Substitutions in a minibinder against an HxlR family regulator

A proline near the end of a target loop was the landmark of this site, with side chains from the binder's first and second helices gathered around its ring. The target was an HxlR family transcriptional regulator from Cytophagales, and the binder was a helical design of 71 residues. All structures and binding outcomes here were computed, and none was measured.

Target sequence: MNEPSQRTLKSDETTQLVLKKTLDIVCGKWRLYIIFQLTDQACRYGELRRRIPQVSEKVLVQELKELVGLGVIEKTTYNETPPRVEYRLTERGRKVLPILLQLKTVGETFLEV

Starting binder sequence: SMKLTKEQKKAVLEDRDLFIEFYLDVAERYGNEKLYNEVMKALDEGKASEFYEEQKEIDEDFVDKLWDKNQ

A model of the two together, with the target as the first chain:
């Protein structure tokens, strides 16, 4: 077996892992909706629910948990009166936000408005 | 561990969305999948408001009870 084949397999494994992470971030039906709501501000669960009224509460909670687990958003609980729980983009989430915003061009291209 | 003041407990009980946020936050913080699935079932069945009203009728110690269930 030659050296290029072994390097190709290792490169393919890295590419597969990168692609999987990318798809995990972008391929939830509501993930980009949530991420775009957090562009300019942190939001509470109730604010997100009202801004994305088409998503069910169960699905919204699930998507938020997944995006937190992926490191795209973070949840912060403030010990105030009243207590406050907010979601915001992480530093990594903010880094990729410009690229994600360009995905709107896909929709614009296929919509004839 | 996080303990709410009397005023904070009152505030949580007066706001449905805050109650749901807090309930989920507590269940996740203490790794209690049973409690998490309980609220998720209510959300899935469209019964979040009923779930909130039932828990709201529990006295102002409901947060401590939820904590005790996690111990």
């Amino acid at each position: 077996m030659n050296e290029p084949s072994q390097r190709t397999l290792k490169s393919d494994e890295t590419t597969q892992l990168v692609l999987k992470k990318t798809l995990d971030i972008v391929c939830g039906k509501w993930r980009l909706y949530i991420i775009f709501q957090l562009t300019d501000q942190a939001c509470r669960y109730g604010e997100l629910r009202r801004r994305i009224p088409q998503v069910s509460e169960k699905v919204l909670v699930q998507e938020l948990k997944e995006l937190v687990g992926l490191g795209v958003i973070e949840k912060t609980t403030y010990n105030e009166t009243p207590p406050r729980v907010e979601y915001r983009l992480t530093e990594r989430g903010r880094k990729v936000l410009p690229i994600l915003l360009q995905l709107k061009t896909v929709g614009e291209t296929f919509l004839e408005v | 561990s996080m303990k709410l003041t009397k005023e904070q407990k009152k505030a949580v009980l007066e706001d449905r969305d805050l109650f749901i946020e807090f309930y989920l936050d507590v269940a996740e913080r203490y790794g209690n999948e049973k409690l998490y699935n309980e609220v998720m079932k209510a959300l899935d069945e469209g019964k979040a408001s009923e779930f909130y009203e039932e828990q709201k009728e529990i006295d102002e110690d409901f947060v401590d009870k939820l904590w005790d269930k996690n111990q």

That proline, target Pro83, belonged to a loop running from Asn79, flanked by strands carrying Lys75, Thr77, Val85 and Tyr87. Target helices supplied Tyr45, Gly46, Arg49 and Arg50 in one patch, and Glu57, Lys58, Val61, Gln62 and Lys65 in another. In the starting model, binder helix 1 lay along the loop, helix 2 crossed the middle of the site, and helix 3 covered the Val61 patch. Each variant was built from and compared with the current lead, initially the starting design.

Variant 1. With Asp25Leu, the binder was predicted to bind the target less readily. Asp25, on helix 2, had formed a salt bridge with target Lys75. Leucine offered that lysine no countercharge, which may explain the decline, although the variant could not be placed reliably on the target. Asp25 was retained.

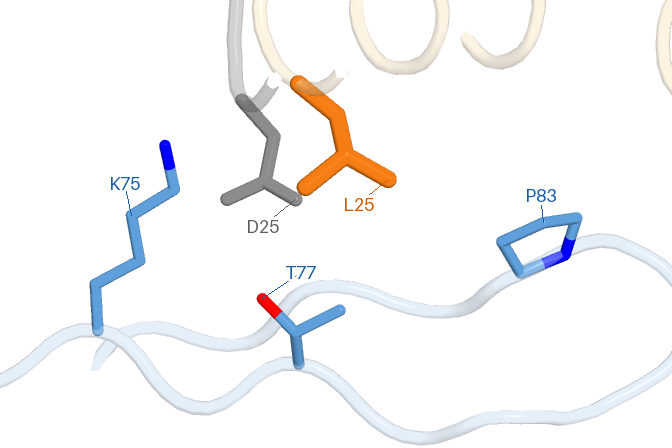
Asp25Leu is shown near target Lys75, Thr77 and Pro83, with the old side chain gray, the new one orange and target residues blue. Only one of the repeated predictions is pictured each time, with dashes for its possible hydrogen bonds; only those that persist from model to model count as bonds in the text.

Variant 2. When Glu28Lys was applied, contact with the target was expected to weaken. Glu28, a turn beyond Asp25, had also paired with target Lys75. The new complex was uncertain, but reversing the charge plausibly turned attraction into repulsion. The substitution was dropped.

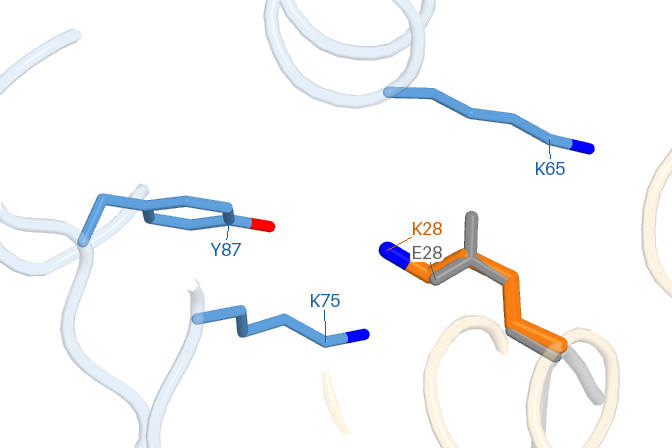
Glu28Lys is laid onto the earlier design's pose, beside target Lys65, Lys75 and Tyr87.

Variant 3. Leu35Ala was a predicted gain for binding. Neither residue at this helix 3 position kept up any contact with the target, but binder Phe22 now settled against target Val85. The smaller side chain may have let the helices adjust and so improved the interface indirectly. This variant became the current lead.

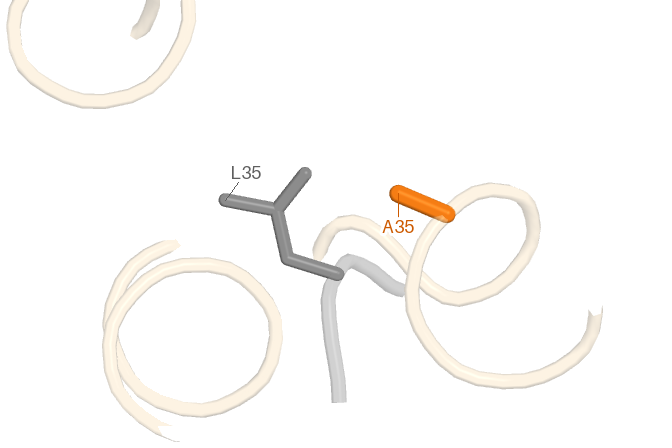
Leu35Ala is shown with no target residue near enough to draw.

Variant 4. After Gln8Tyr, the binder was modelled as binding far more loosely. Gln8, on helix 1, had hydrogen-bonded to target Asn79 and the backbone of Glu80 while resting on Thr81 and Pro83. Tyrosine kept only the Pro83 contact, and binder Phe22 left target Val85. The bulky ring probably could not reproduce the amide's bonding geometry along the loop. Gln8 stayed.

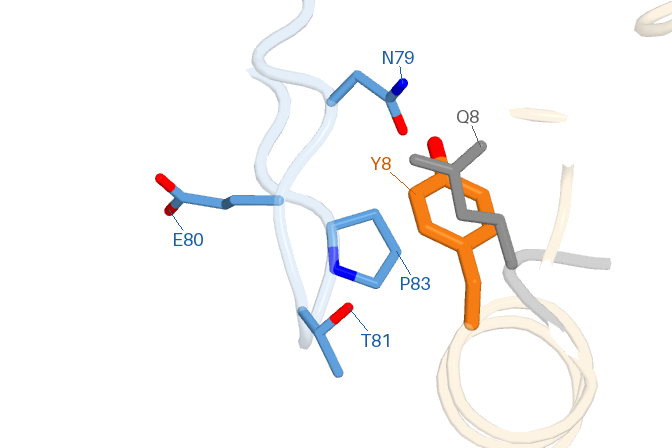
Gln8Tyr appears with target Asn79, Glu80, Thr81 and Pro83.

Variant 5. Carrying Leu43Glu, the binder was predicted to bind much less readily. Leu43, on helix 3, had lain against target Glu57 and Lys58, whose side chains have hydrocarbon stems beneath their charged tips. No dependable arrangement emerged for the variant. Glutamate probably gave up nonpolar packing while bringing a like charge toward Glu57, and it was not kept.

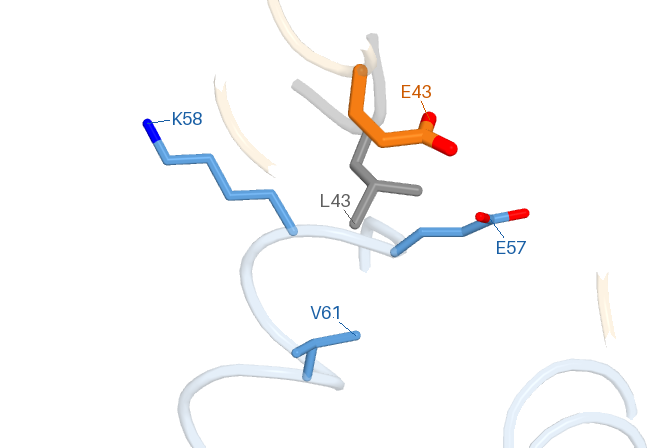
Leu43Glu appears with target Glu57, Lys58 and Val61.

Variant 6. When Phe22Lys was introduced, the computed association weakened sharply. Phe22, on helix 2, had covered target Pro83 and Val85, a nonpolar surface well suited to an aromatic ring. The lysine's contacts could not be established, but a flexible, charged side chain would be expected to cover that surface poorly. The current lead was unchanged.

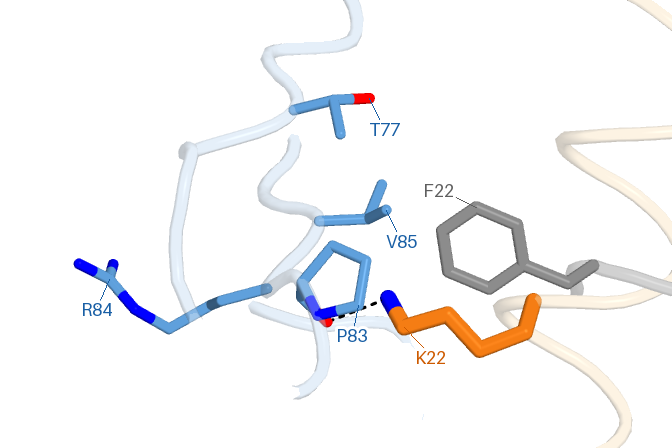
Phe22Lys is drawn beside target Thr77, Pro83, Arg84 and Val85.

Variant 7. Glu7Asn with Asp17His was a large predicted loss for binding. Glu7, on helix 1, had only grazed target Thr81. Asp17, on helix 2, had nestled against target Tyr45 and Gly46 and formed salt bridges with Arg49 and Arg50, despite the nearby like charge of Glu57. The variant's placement was uncertain. Removing the aspartate seemed the likelier cause, but the substitutions were not separated, and both were dropped.

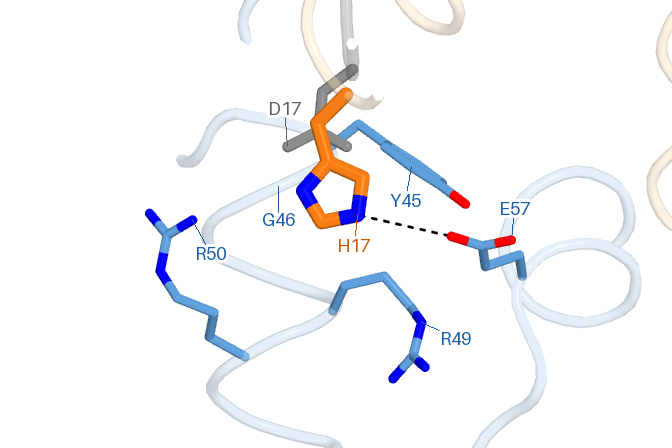
Asp17His is shown among target Tyr45, Gly46, Arg49, Arg50 and Glu57.

Variant 8. After Val12Met and Arg16Gln, the binder was expected to bind far more loosely. Val12, on helix 1, had touched target Pro83, while Arg16, on helix 2, had paired with target Glu57 close to the like charge of Arg49. The model gave no trustworthy complex. Either crowding at the proline or loss of the salt bridge could have contributed, and neither substitution was kept.

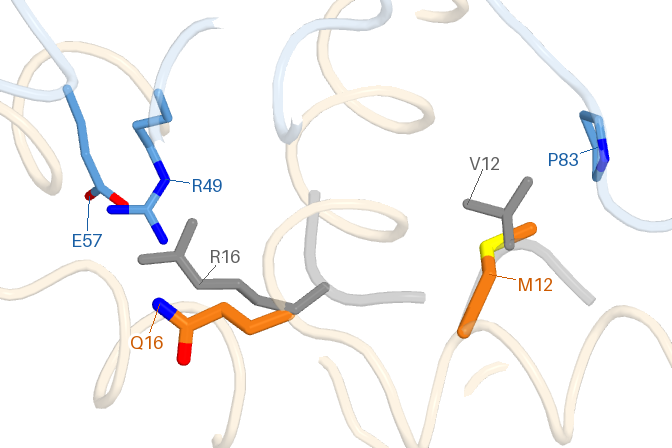
Arg16Gln and Val12Met appear with target Arg49, Glu57 and Pro83.

Variant 9. With Val12Leu and Ala48Thr, the binder was predicted to bind less readily. Leucine only brushed target Pro83, where valine had fitted closely. Position 48, on helix 4, stayed in marginal contact with target Glu57. Binder Asp25 gained a hydrogen bond to target Thr77 and contact with Val85, while binder Phe22 lost Val85. This suggested a poorer seat against the loop and strands, without singling out either substitution. Both were set aside.

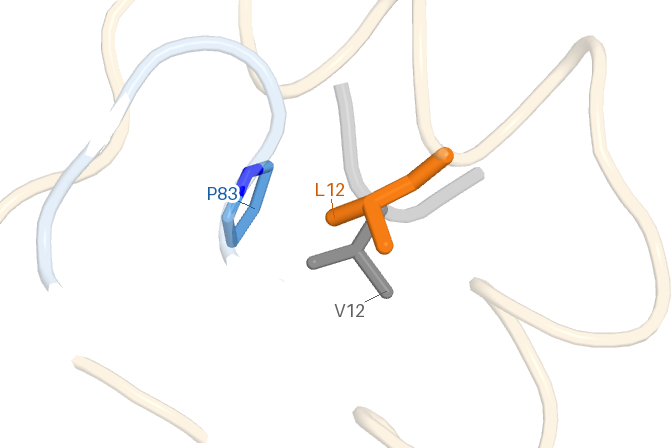
Val12Leu is drawn next to target Pro83.

Variant 10. When Gln8Ile and Asp17Ile were applied together, contact with the target was expected to weaken greatly. Isoleucine could supply neither the hydrogen bonds of Gln8 to target Asn79 and Glu80 nor the salt bridges of Asp17 to target Arg49 and Arg50. The binding geometry was unresolved, as was each substitution's share of the loss. The current lead stood.

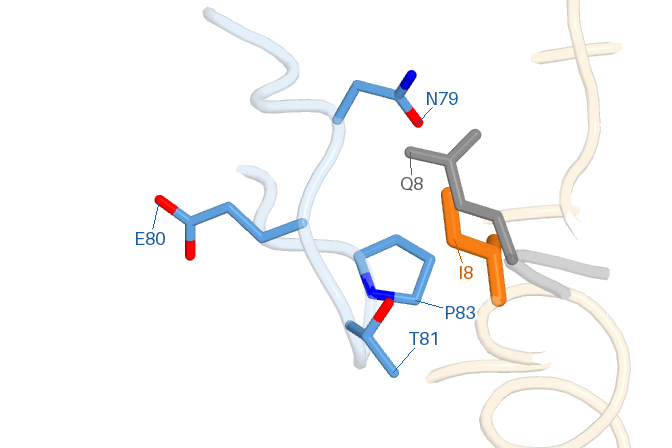
Gln8Ile is shown beside target Asn79, Glu80, Thr81 and Pro83.

Variant 11. Leu43Lys was a large loss for computed binding. It replaced the leucine that had rested on target Glu57 and Lys58, and left the binder without a well-defined position. Since either charge had now fared badly here, lost nonpolar fit was a better explanation than repulsion from any one neighbour. Leu43 was retained.

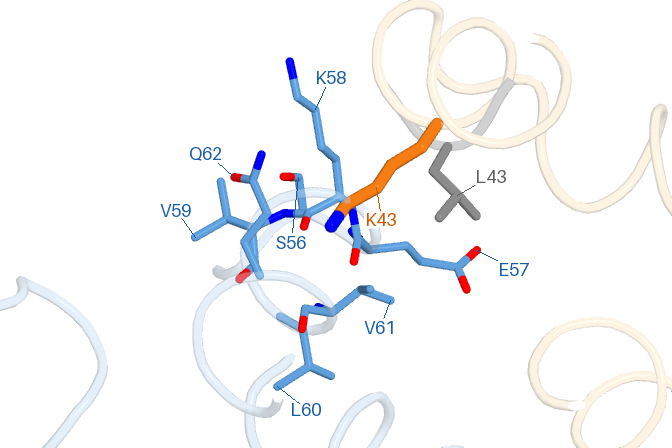
Leu43Lys is overlaid on the earlier design's pose, along the target stretch from Ser56 to Gln62.

Variant 12. After Arg29Glu, the binder was predicted to bind far more tightly. Position 29, on helix 2, had no lasting target contact before or after, although binder Glu21 gained packing against target Val85. The contacts alone hardly explained so large a change. One possibility was that an acid near binder Asp25 and Glu28 improved longer-range attraction to the target's lysines. This variant, which also carried Leu35Ala, became the current lead.

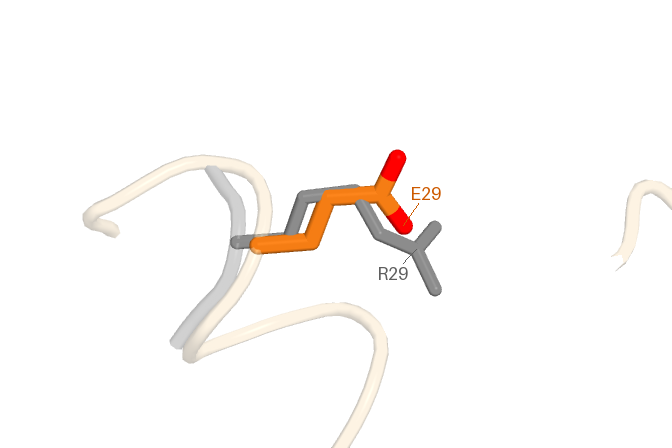
Arg29Glu is shown with no target residue within drawing range.

Variant 13. Bearing Arg16Trp and Met40Gln, the binder was modelled as binding much less readily. Arg16 had formed its salt bridge with target Glu57, and Met40, on helix 3, had leaned on target Val61 and Gln62. No reliable new contacts could be assigned. A bulky neutral ring in place of the charge, a polar amide beside the valine, or both may have been responsible. The pair was discarded.

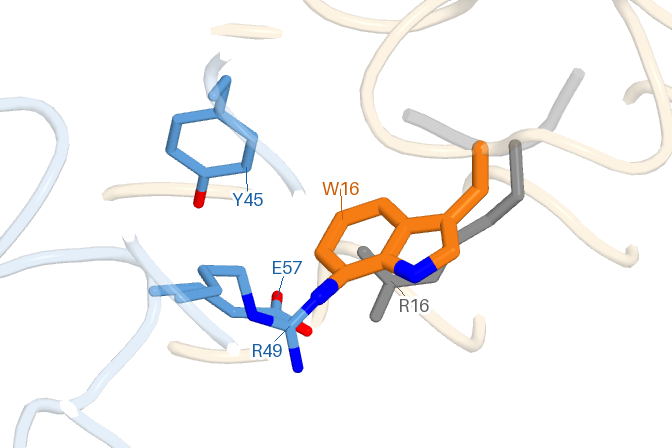
Arg16Trp appears with target Tyr45, Arg49 and Glu57.

Variant 14. When Asp17Glu was applied, predicted binding weakened greatly. Glutamate still lay against target Tyr45 and Gly46, still paired with Arg49 and Arg50, and no longer sat close to Glu57. Elsewhere, binder Glu21 gained a salt bridge to target Lys75, binder Phe22 reached target Thr77, and binder Glu28 met target Lys65. These contacts did not explain the loss, though the longer side chain may have fitted with some strain. Asp17 stayed.

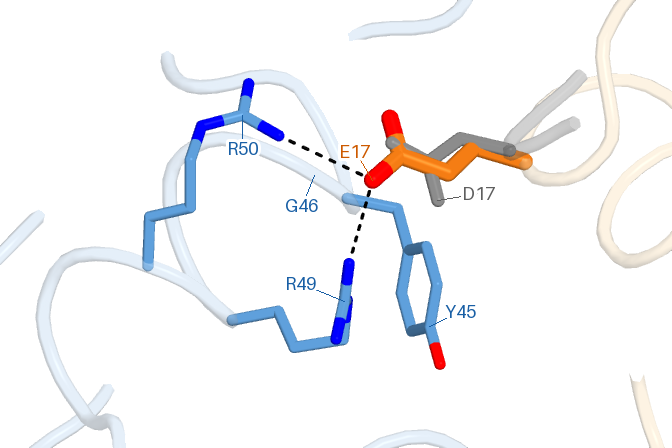
Asp17Glu is drawn with target Tyr45, Gly46, Arg49 and Arg50.

Variant 15. Val26Phe with Tyr52Trp was a predicted gain for binding. Neither position, on helices 2 and 4 respectively, engaged the target consistently in either form. Binder Met2, Gln8 and Met40 even lost packing against target Pro83, Glu80 and Val61, in that order, so the contacts did not account for the gain. Larger aromatic side chains may have braced the binder's own fold, but neither could be credited alone. Both entered the current lead.

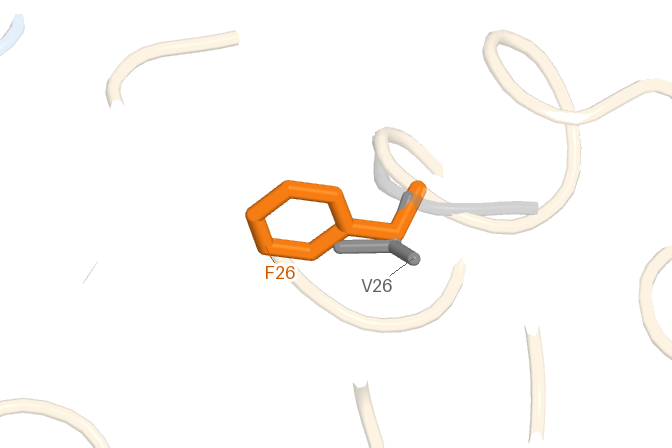
Val26Phe is shown without target residues, none being close enough to draw.

Variant 16. After Gln8Tyr, now made in the updated lead, the binder was expected to bind far more loosely. Tyrosine again kept target Pro83 but lost Thr81 and the hydrogen bonds to Asn79 and Glu80. Binder Val12 and Phe22 also came away from Pro83, and binder Met2 from Asn79. New contacts from binder Ala11 to Pro83 and from binder Glu21 to target Lys75 evidently did not compensate. Glutamine was kept.

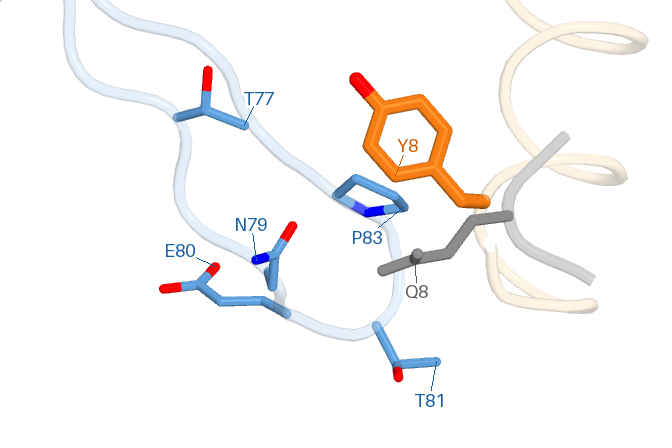
Gln8Tyr is shown with target Thr77, Asn79, Glu80, Thr81 and Pro83.

Variant 17. With Asp17Glu in this same lead, the binder was predicted to bind less readily. Here aspartate had touched target Tyr45 and Gly46 and paired with Arg49. Glutamate added a salt bridge to Arg50 and moved clear of Glu57 but lost Gly46, while binder Met40 regained target Val61. Together with variant 14, this suggested that side-chain length mattered even when charge pairing survived. The substitution was dropped.

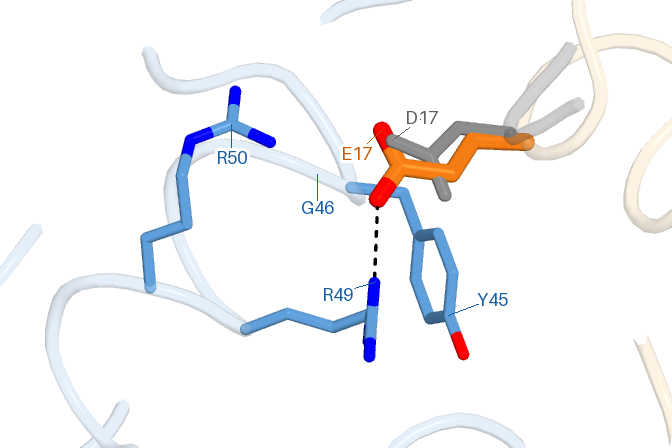
Asp17Glu appears beside target Tyr45, Gly46, Arg49 and Arg50.

Variant 18. When Asp17Pro was introduced, modelled binding weakened severely. Proline kept only target Tyr45, giving up Gly46 and the salt bridge to Arg49. Binder Leu43 also lost target Val61, although binder Met2 and Gln8 recovered packing against target Pro83 and Glu80, respectively. The missing carboxylate was a likely cause, and the ring may also have altered the start of helix 2. Asp17 was retained.

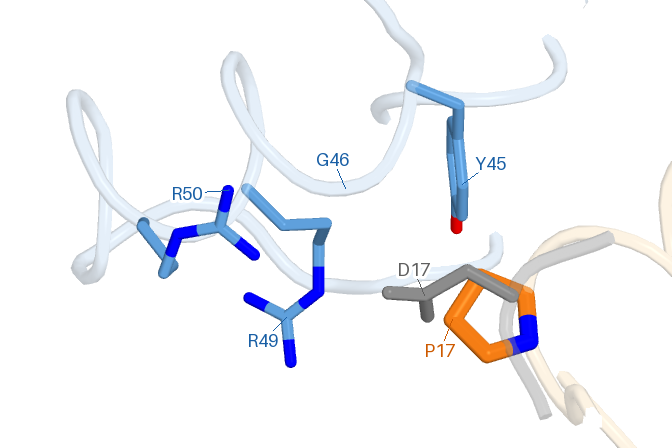
Asp17Pro is drawn among target Tyr45, Gly46, Arg49 and Arg50.

The best design overall was variant 15, which carried Val26Phe, Arg29Glu, Leu35Ala and Tyr52Trp. Its predicted binding was far better than that of the starting design, and its interface was modelled with confidence.

Final binder sequence: SMKLTKEQKKAVLEDRDLFIEFYLDFAEEYGNEKAYNEVMKALDEGKASEFWEEQKEIDEDFVDKLWDKNQ

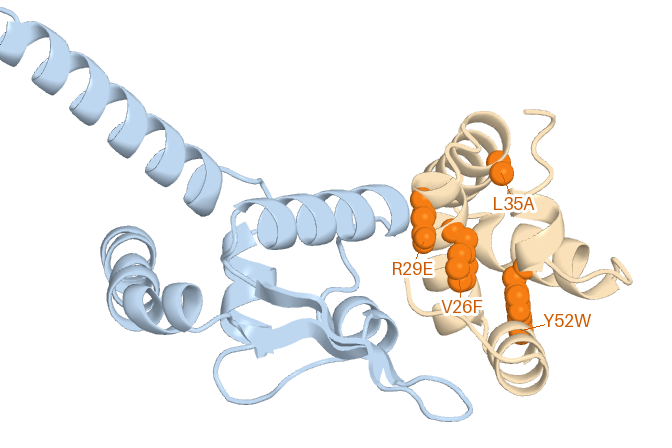
The whole final complex is shown with the target pale blue, the binder pale orange and the side chains that differ from the start as orange spheres.

At the target's loop and strands, the predictions favored a hydrogen-bonding amide alongside close nonpolar packing. Binder Gln8 bonded to target Asn79 and the Glu80 backbone, and aromatic Phe22 covered target Thr77, Pro83 and Val85. Compact Val12 also met the proline, although it was only ever changed alongside another position.

Across the charged part of the site, the predictions favored a short acid at binder position 17, against target Tyr45, Gly46 and Arg49. They also favored acids at binder positions 25 and 28, which in the final model paired with target Lys75 and Lys65. Binder position 43 was best served by nonpolar leucine over target Glu57, Lys58 and Val61. Binder Arg16, paired with target Glu57, and Met40, against target Lys58 and Gln62, appeared worth keeping, though neither was tested alone.

The changes to avoid, by these predictions, were tyrosine at binder position 8, lysine at 22, either charge at 43, loss of the acids at 25 and 28, and replacement of Asp17, even by glutamate. Every predicted gain came from positions outside steady contact with the target. The favored binder therefore kept its contacting side chains and supported them with glutamate at 29, alanine at 35, and phenylalanine at 26 together with tryptophan at 52.